# Nanobody swaps against a DUF4406 domain-containing protein

The nanobody covers a largely nonpolar surface, dotted with histidines, on a DUF4406 domain-containing protein from Pseudomonadota. This site spans helices, a short strand and a loop near the C terminus.

Target sequence: MIHLYISGPMTGLPDFNRPAFHQAAAELRAAGYQVTNPAEKDTPTEAPWIEHMRADVKAMMDCDGVALLDGWSASRGANIEVHLAHGLGLPVHGVFVWRCGLVHLPTQPIMEG

Starting nanobody: EVQLVESGGGLVQPGGSLTLSCAASGSTYPPYIMAWYRQAPGKKRELVAGINRNGKAGYMDSVKGRFTISRDNAKNSVYLQMNSLRAEDTAVYYCAALSSYIYASEFDYWGQGTLVTVSS

Predicted starting complex, target first:
Amino acid sequence: MIHLYISGPMTGLPDFNRPAFHQAAAELRAAGYQVTNPAEKDTPTEAPWIEHMRADVKAMMDCDGVALLDGWSASRGANIEVHLAHGLGLPVHGVFVWRCGLVHLPTQPIMEG
Amino acid sequence: EVQLVESGGGLVQPGGSLTLSCAASGSTYPPYIMAWYRQAPGKKRELVAGINRNGKAGYMDSVKGRFTISRDNAKNSVYLQMNSLRAEDTAVYYCAALSSYIYASEFDYWGQGTLVTVSS
């Protein structure tokens, strides 16, 4: 099962953009992916930004790829995650691309029956 | 360097049909994913449809059943058949290509756009 990490903007958006993260997680899970959704983590909302960032990066390291929300390029945290994913060779695509099964990973077959 | 050239835009009545074409030049290897985006005045650019090398296609919800994306790998071309057109489909349509699955935070190449106007 392909395991995806959701990356996108949170800071400065209504409710830290949690509705967008939760919607993407539901769509990707319905498409057959295992999903790590940073909006579901236990880190208190009021915790320092760096504590959130460290938890997020640690969680991303266990995933097979990154699914991007709209608006990611204006997000400091998402840019760090994308930069690391590119450097580590983790595939990075928009949620739509993953959801529609358009990605073939070299070591895993497409998850369609 | 890949260059993308769209064609097929124009003025059409509601309920009508159009076929958009996009030819990719400057590469002998078919792009990993080809896609159509659109941008209406005052709105964000949105992904309409995408297709991979194997012909697997995906669509945004509002166009499912009306639009069909296809590709011809031998011609490095992608097509968008648009049926049952509505005024809300009025936009500049952009072809986009992704050459590699690993470094794909954004599509690598973009066309100049072709205008589709749906008006009675």
């Amino acid at each position: 099962m392909i395991h995806l990490y959701i990356s996108g903007p949170m800071t400065g958006l209504p409710d830290f953009n949690r509705p967008a993260f939760h919607q993407a997680a539901a769509e990707l899970r319905a498409a057959g992916y295992q999903v790590t959704n940073p909006a579901e983590k236990d880190t208190p909302t009021e915790a320092p930004w760096i504590e959130h960032m460290r938890a997020d990066v640690k969680a991303m390291m266990d995933c097979d790829g990154v699914a991007l929300l709209d608006g990611w390029s204006a997000s400091r945290g998402a840019n760090i995650e994308v930069h690391l994913a590119h450097g580590l060779g983790l595939p990075v695509h928009g949620v739509f691309v993953w959801r529609c099964g358009l990605v073939h990973l070299p070591t895993q077959p497409i998850m369609e029956g | 360097e890949v260059q993308l050239v769209e064609s097929g835009g124009g003025l059409v009545q509601p309920g009508g049909s159009l076929t958009l074409s996009c030819a990719a030049s400057g590469s002998t290897y078919p792009p990993y994913i080809m896609a159509w985006y659109r941008q209406a005045p005052g709105k964000k650019r949105e992904l309409v449809a995408g297709i991979n090398r194997n012909g697997k296609a995906g669509y945004m919800d509002s166009v499912k059943g009306r639009f069909t994306i296809s590709r011809d790998n031998a011609k490095n071309s992608v097509y968008l058949q648009m049926n049952s057109l509505r005024a809300e489909d009025t936009a500049v349509y952009y072809c986009a290509a992704l050459s590699s699955y690993i470094y794909a935070s954004e599509f690598d190449y973009w066309g100049q756009g072709t205008l589709v106007t749906v008006s009675s």

All structures and outcomes here are computed predictions rather than laboratory measurements. Numbering is sequential along each chain and follows no antibody scheme. Each candidate carries swaps in the binder and is compared with the parent, the best design so far.

## Tyr32Ser + Asn52Val + Tyr59Trp

Introduced into this binder, Tyr32Ser + Asn52Val + Tyr59Trp is a large predicted setback for binding. In the parent, Tyr32 hydrogen-bonds to the backbone of target His104, Asn52 rests against target Leu102, and Tyr59 grazes the surface. The candidate cannot be placed reliably, so its contacts are unknown.

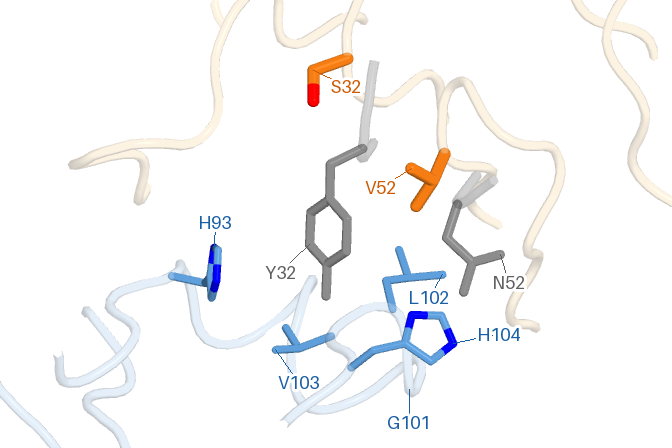
Asn52Val and Tyr32Ser, with old side chains gray, new ones orange, and target residues including Leu102 and His104 blue. In every panel, a dashed line is a polar contact in that particular model; the discussion ignores those that don't recur across predictions.

## Tyr101Met + Ala104Trp + Ser105Ala

Tyr101Met + Ala104Trp + Ser105Ala hardly moves predicted binding. CDR3 gives up packing against target Gly89, Pro91, Leu105 and Pro106, along with hydrogen bonds to target Val92 and His93, while the new tryptophan only skims the surface. The contacts do not explain why this costs so little.

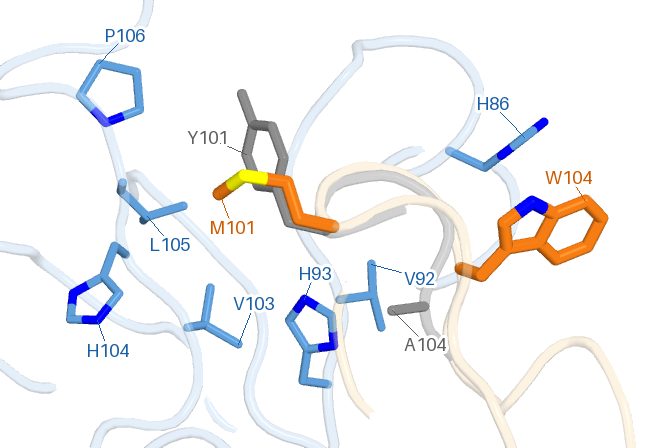
Tyr101Met and Ala104Trp with target His86, Val92, His93 and Val103 through Pro106.

## Tyr32Arg + Gly50Thr + Tyr59Phe

Tyr32Arg + Gly50Thr + Tyr59Phe is modelled as a strongly affinity-reducing change. No dependable binding arrangement emerges. Arginine may fail to replace the tyrosine's bond to target His104, or threonine may crowd target Leu102, which binder Gly50 only brushes.

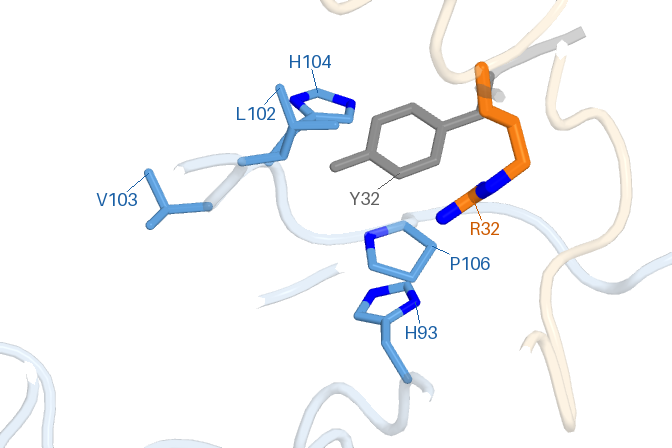
Tyr32Arg with target His93, Leu102, Val103, His104 and Pro106.

## Asn54Arg

With Asn54Arg introduced, predicted affinity holds about steady. Either side chain at this CDR2 position makes only glancing contact with target His104. Binder Asn52 gains a hydrogen bond to that histidine while binder Ile102 loses its packing against target Gly89, changes that may offset each other.

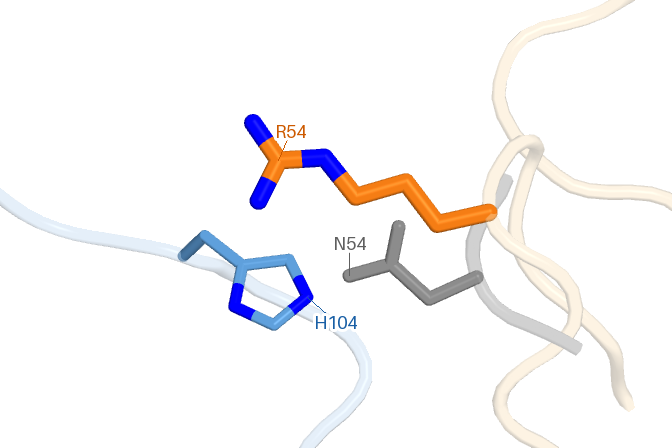
Asn54Arg with target His104.

## Tyr32Val + Asn52Met + Gly58Trp

In silico, Tyr32Val + Asn52Met + Gly58Trp should lower affinity sharply. The candidate's position on the target is uncertain. Valine lacks tyrosine's hydroxyl, and tryptophan may be too bulky where binder Gly58 lies near target Phe96, Cys100 and Leu102.

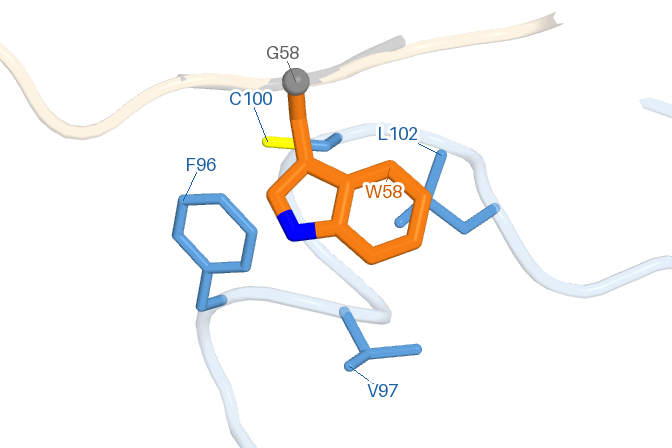
Gly58Trp laid onto the parent's pose, with target Phe96, Val97, Cys100 and Leu102.

## Ile33Leu + Gly50Ala + Leu98Phe

One would expect Ile33Leu + Gly50Ala + Leu98Phe to bind about as tightly as the parent. In CDR1, Leu33 keeps isoleucine's contact with target Leu102 and also reaches target Val97. Binder Ala50 makes only light contact, and Phe98 loses leucine's faint touch on target His93.

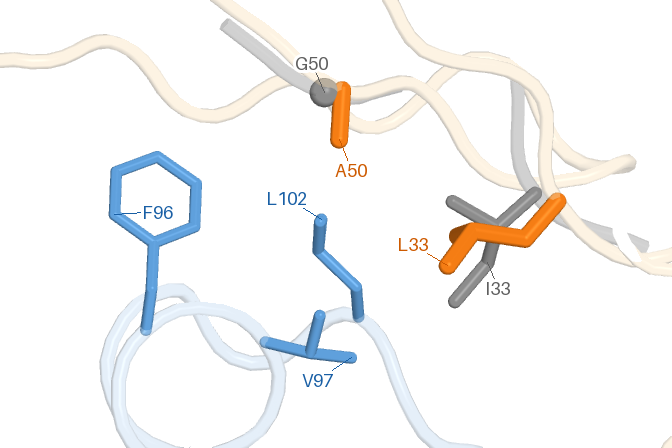
Ile33Leu and Gly50Ala with target Phe96, Val97 and Leu102.

## Ala57Val + Tyr101Trp + Ala104Ile

Ala57Val + Tyr101Trp + Ala104Ile is a predicted setback for binding. The parent's Tyr101 lies against target Pro91, Leu105 and Pro106, and its Ala104 against target His93. All three swaps add bulk, so crowding is plausible, but there is no trustworthy complex to confirm it. The starting design remains the parent.

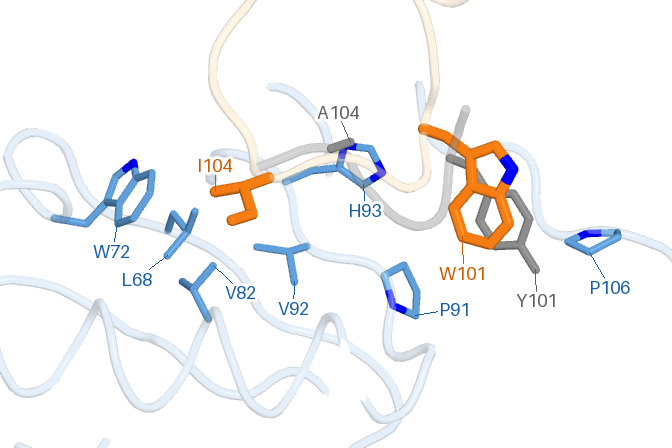
Tyr101Trp and Ala104Ile with target residues including Trp72, Pro91, His93 and Pro106.

## Arg53Asn + Ile102Leu + Ala104Gly

Arg53Asn + Ile102Leu + Ala104Gly greatly improves predicted binding. Binder Leu102 retains contact with target Gly89 and adds target Pro91, while Gly104 gives up alanine's packing against target His93. Both new residues form main-chain hydrogen bonds with the backbone of target Val92. Position 53 has no consistent contact before or after.

Removing a methyl group and a beta branch may let CDR3 settle along the target strand, though no swap is tested alone. This candidate becomes the parent.

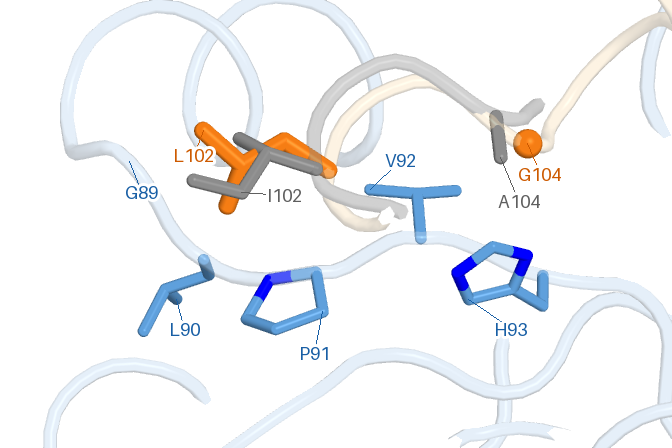
Ile102Leu and Ala104Gly with target Gly89 through His93.

## Pro30Ile + Ile33Leu + Asn54Arg

Pro30Ile + Ile33Leu + Asn54Arg is computed to be an affinity-enhancing change. Leu33 nestles against target Val97 and Leu102, which isoleucine only grazes in this parent. Arg54 turns a light touch on target His104 into packing and a hydrogen bond, and position 30 still lacks a steady partner.

Ile33Leu and Asn54Arg each appear in earlier neutral candidates, so the gain may depend on their pairing, the new parent or Ile30. All three carry forward.

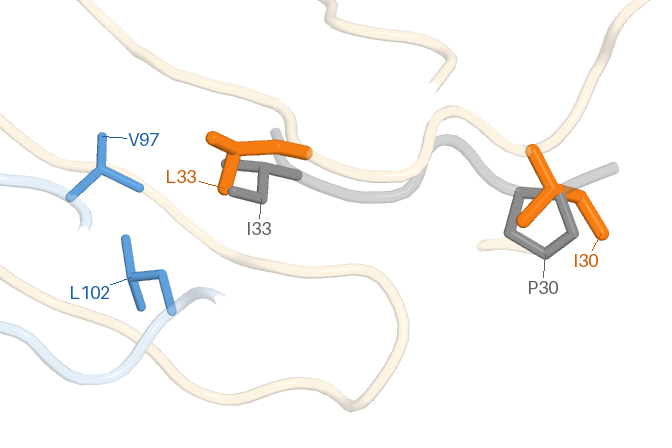
Ile33Leu and Pro30Ile with target Val97 and Leu102.

## Ser105Ala

With Ser105Ala introduced, predicted affinity rises. Alanine loses serine's hydrogen bond to target His86 but stays against target Trp72, which binder Glu106 now also contacts. A methyl group probably suits this mostly nonpolar patch better than a hydroxyl, which is costly to strip of water. The swap joins the parent.

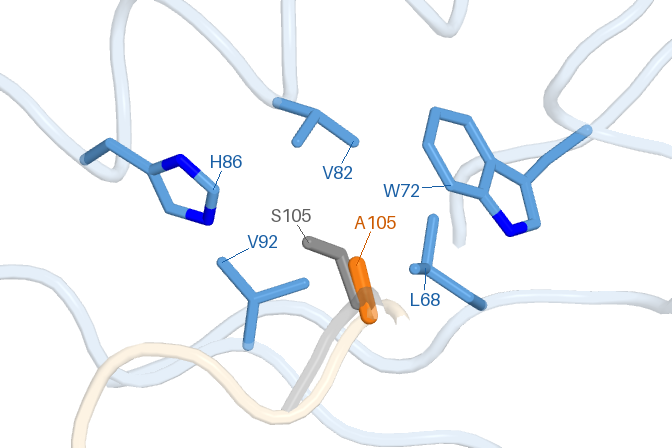
Ser105Ala with target Leu68, Trp72, Val82, His86 and Val92.

## Leu33Tyr + Gly50Asp + Arg54Gly

In silico, Leu33Tyr + Gly50Asp + Arg54Gly should lower affinity severely. No convincing complex forms in the prediction. Tyrosine may overfill the space by target Val97 and Leu102, aspartate would bring charge near target Phe96, and glycine removes the side chain that meets target His104.

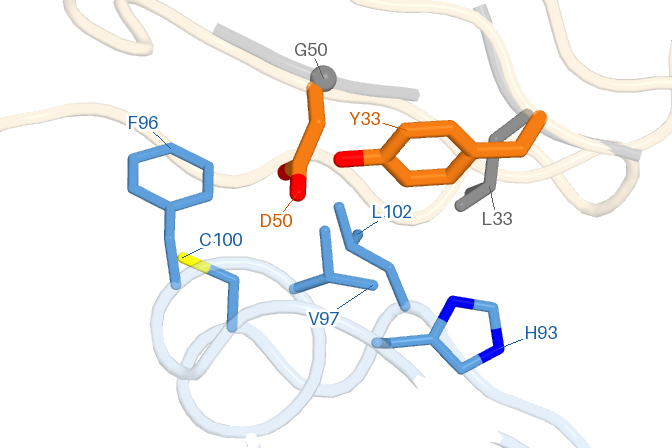
Leu33Tyr and Gly50Asp laid onto the parent's pose, with target residues including Phe96, Val97 and Leu102.

## Tyr32Thr + Gly104Glu + Ala105Ile

One would expect Tyr32Thr + Gly104Glu + Ala105Ile to bind far more weakly than the parent. Thr32 loses the hold on target His104, Glu104 loses the backbone bond to target Val92, and CDR2 contacts with target Leu102 and His104 fall away. Ile105 reaches more of the patch around target Trp72, evidently without compensating.

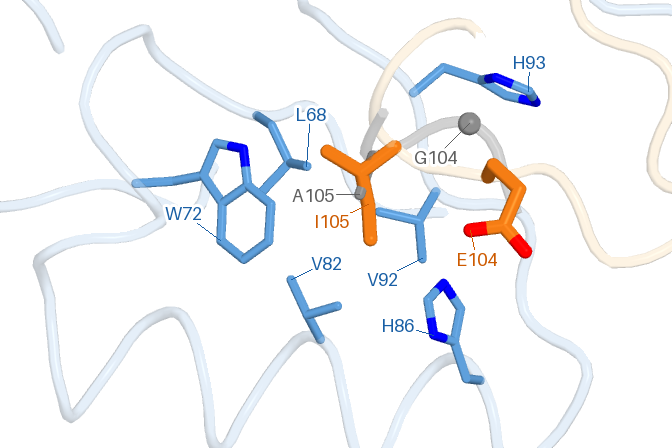
Ala105Ile and Gly104Glu with target Leu68, Trp72, Val82, His86, Val92 and His93.

## Tyr32Val + Leu102Asn + Gly104Thr

Introduced into this binder, Tyr32Val + Leu102Asn + Gly104Thr is a major predicted setback. Val32 and Asn102 make no lasting target contact, and the backbone pairing with target Val92 disappears. Binder Tyr101 shifts from target Pro91 toward target Val103 and His104, suggesting that CDR3 has slipped.

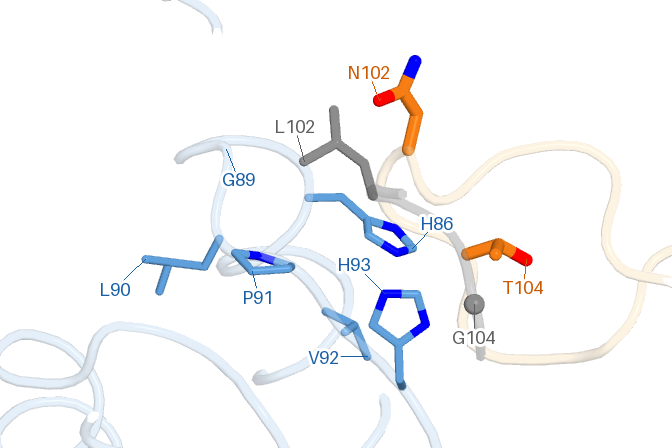
Leu102Asn and Gly104Thr with target His86 and Gly89 through His93.

## Leu98Ser

Leu98Ser is worth a look, because it impairs predicted binding. Leucine only brushes target His93, and serine has no steady contact. So small a difference explains little, but the larger nonpolar side chain may help support CDR3's shape, which would also fit the earlier tolerance of phenylalanine.

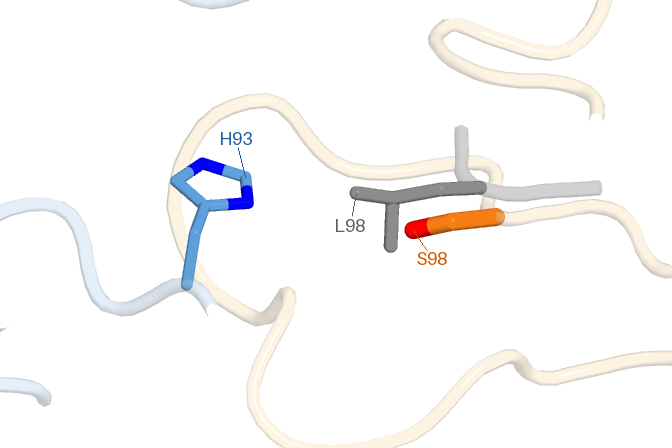
Leu98Ser with target His93.

## Tyr103Thr

Tyr103Thr is modelled as a roughly affinity-neutral change. Both side chains lean on target His86, so this CDR3 contact apparently needs no aromatic ring. The parent keeps tyrosine.

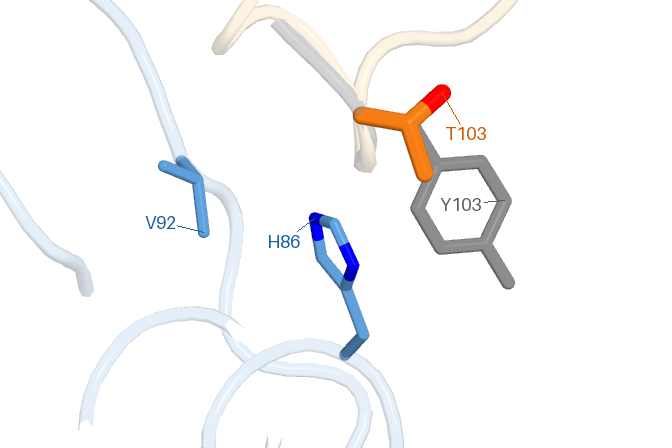
Tyr103Thr with target His86 and Val92.

## Asn53Thr

With Asn53Thr introduced, computed affinity stays about level. Threonine drops the hydrogen bond that Asn53 makes to target His104 in this parent, and binder Asn52 loses its packing against target Leu102. These CDR2 contacts seem dispensable, and the swap is not kept.

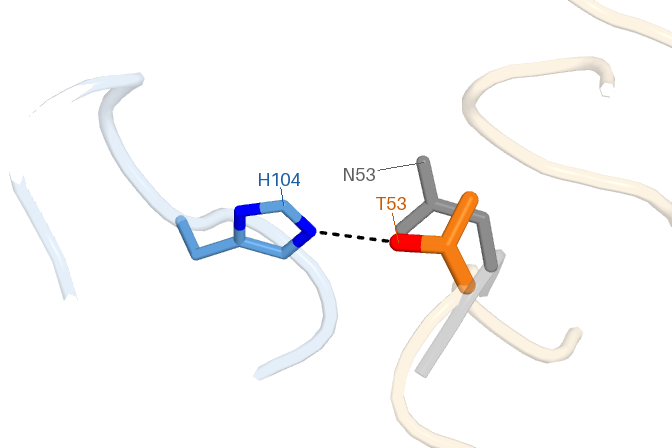
Asn53Thr with target His104.

## The resulting design

The best design carries Pro30Ile + Ile33Leu + Arg53Asn + Asn54Arg + Ile102Leu + Ala104Gly + Ser105Ala. It is predicted to bind far better than the start, with a confidently modelled interface.

Final sequence: EVQLVESGGGLVQPGGSLTLSCAASGSTYIPYLMAWYRQAPGKKRELVAGINNRGKAGYMDSVKGRFTISRDNAKNSVYLQMNSLRAEDTAVYYCAALSSYLYGAEFDYWGQGTLVTVSS

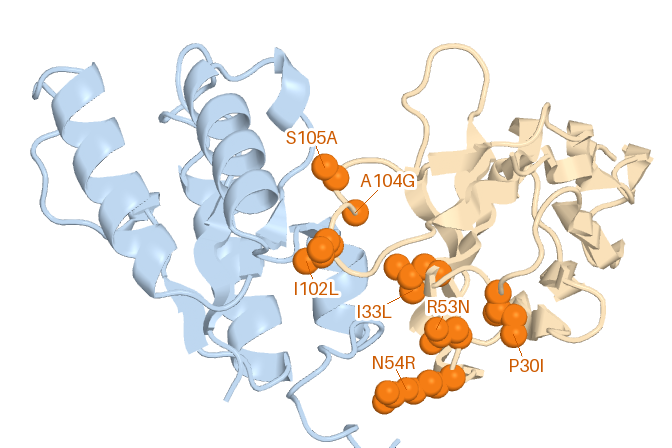
The whole final complex, with the target pale blue, the binder pale orange and side chains that differ from the start as orange spheres.

## What this target wants from a binder

The predictions favor a CDR3 whose backbone pairs with target Val92, achieved here with leucine at binder position 102 and glycine at 104. Alongside these, alanine does better than serine at 105, facing target Trp72, and leucine better than serine at 98. Binder Tyr101 adds packing but may be replaceable, and positions 53 and 103 accept threonine.

Elsewhere they favor binder Leu33 against target Val97 and Leu102, with binder Tyr32 and Arg54 holding target His104. Framework Leu47 covers target Phe96 but is untested. Every candidate replacing Tyr32 fares much worse, though always with other swaps present. With the same caveat, the predictions discourage polar or charged side chains at binder position 50, bulky aromatics at 33 and 58, and replacements for binder Leu102 or Gly104 that break the backbone pairing.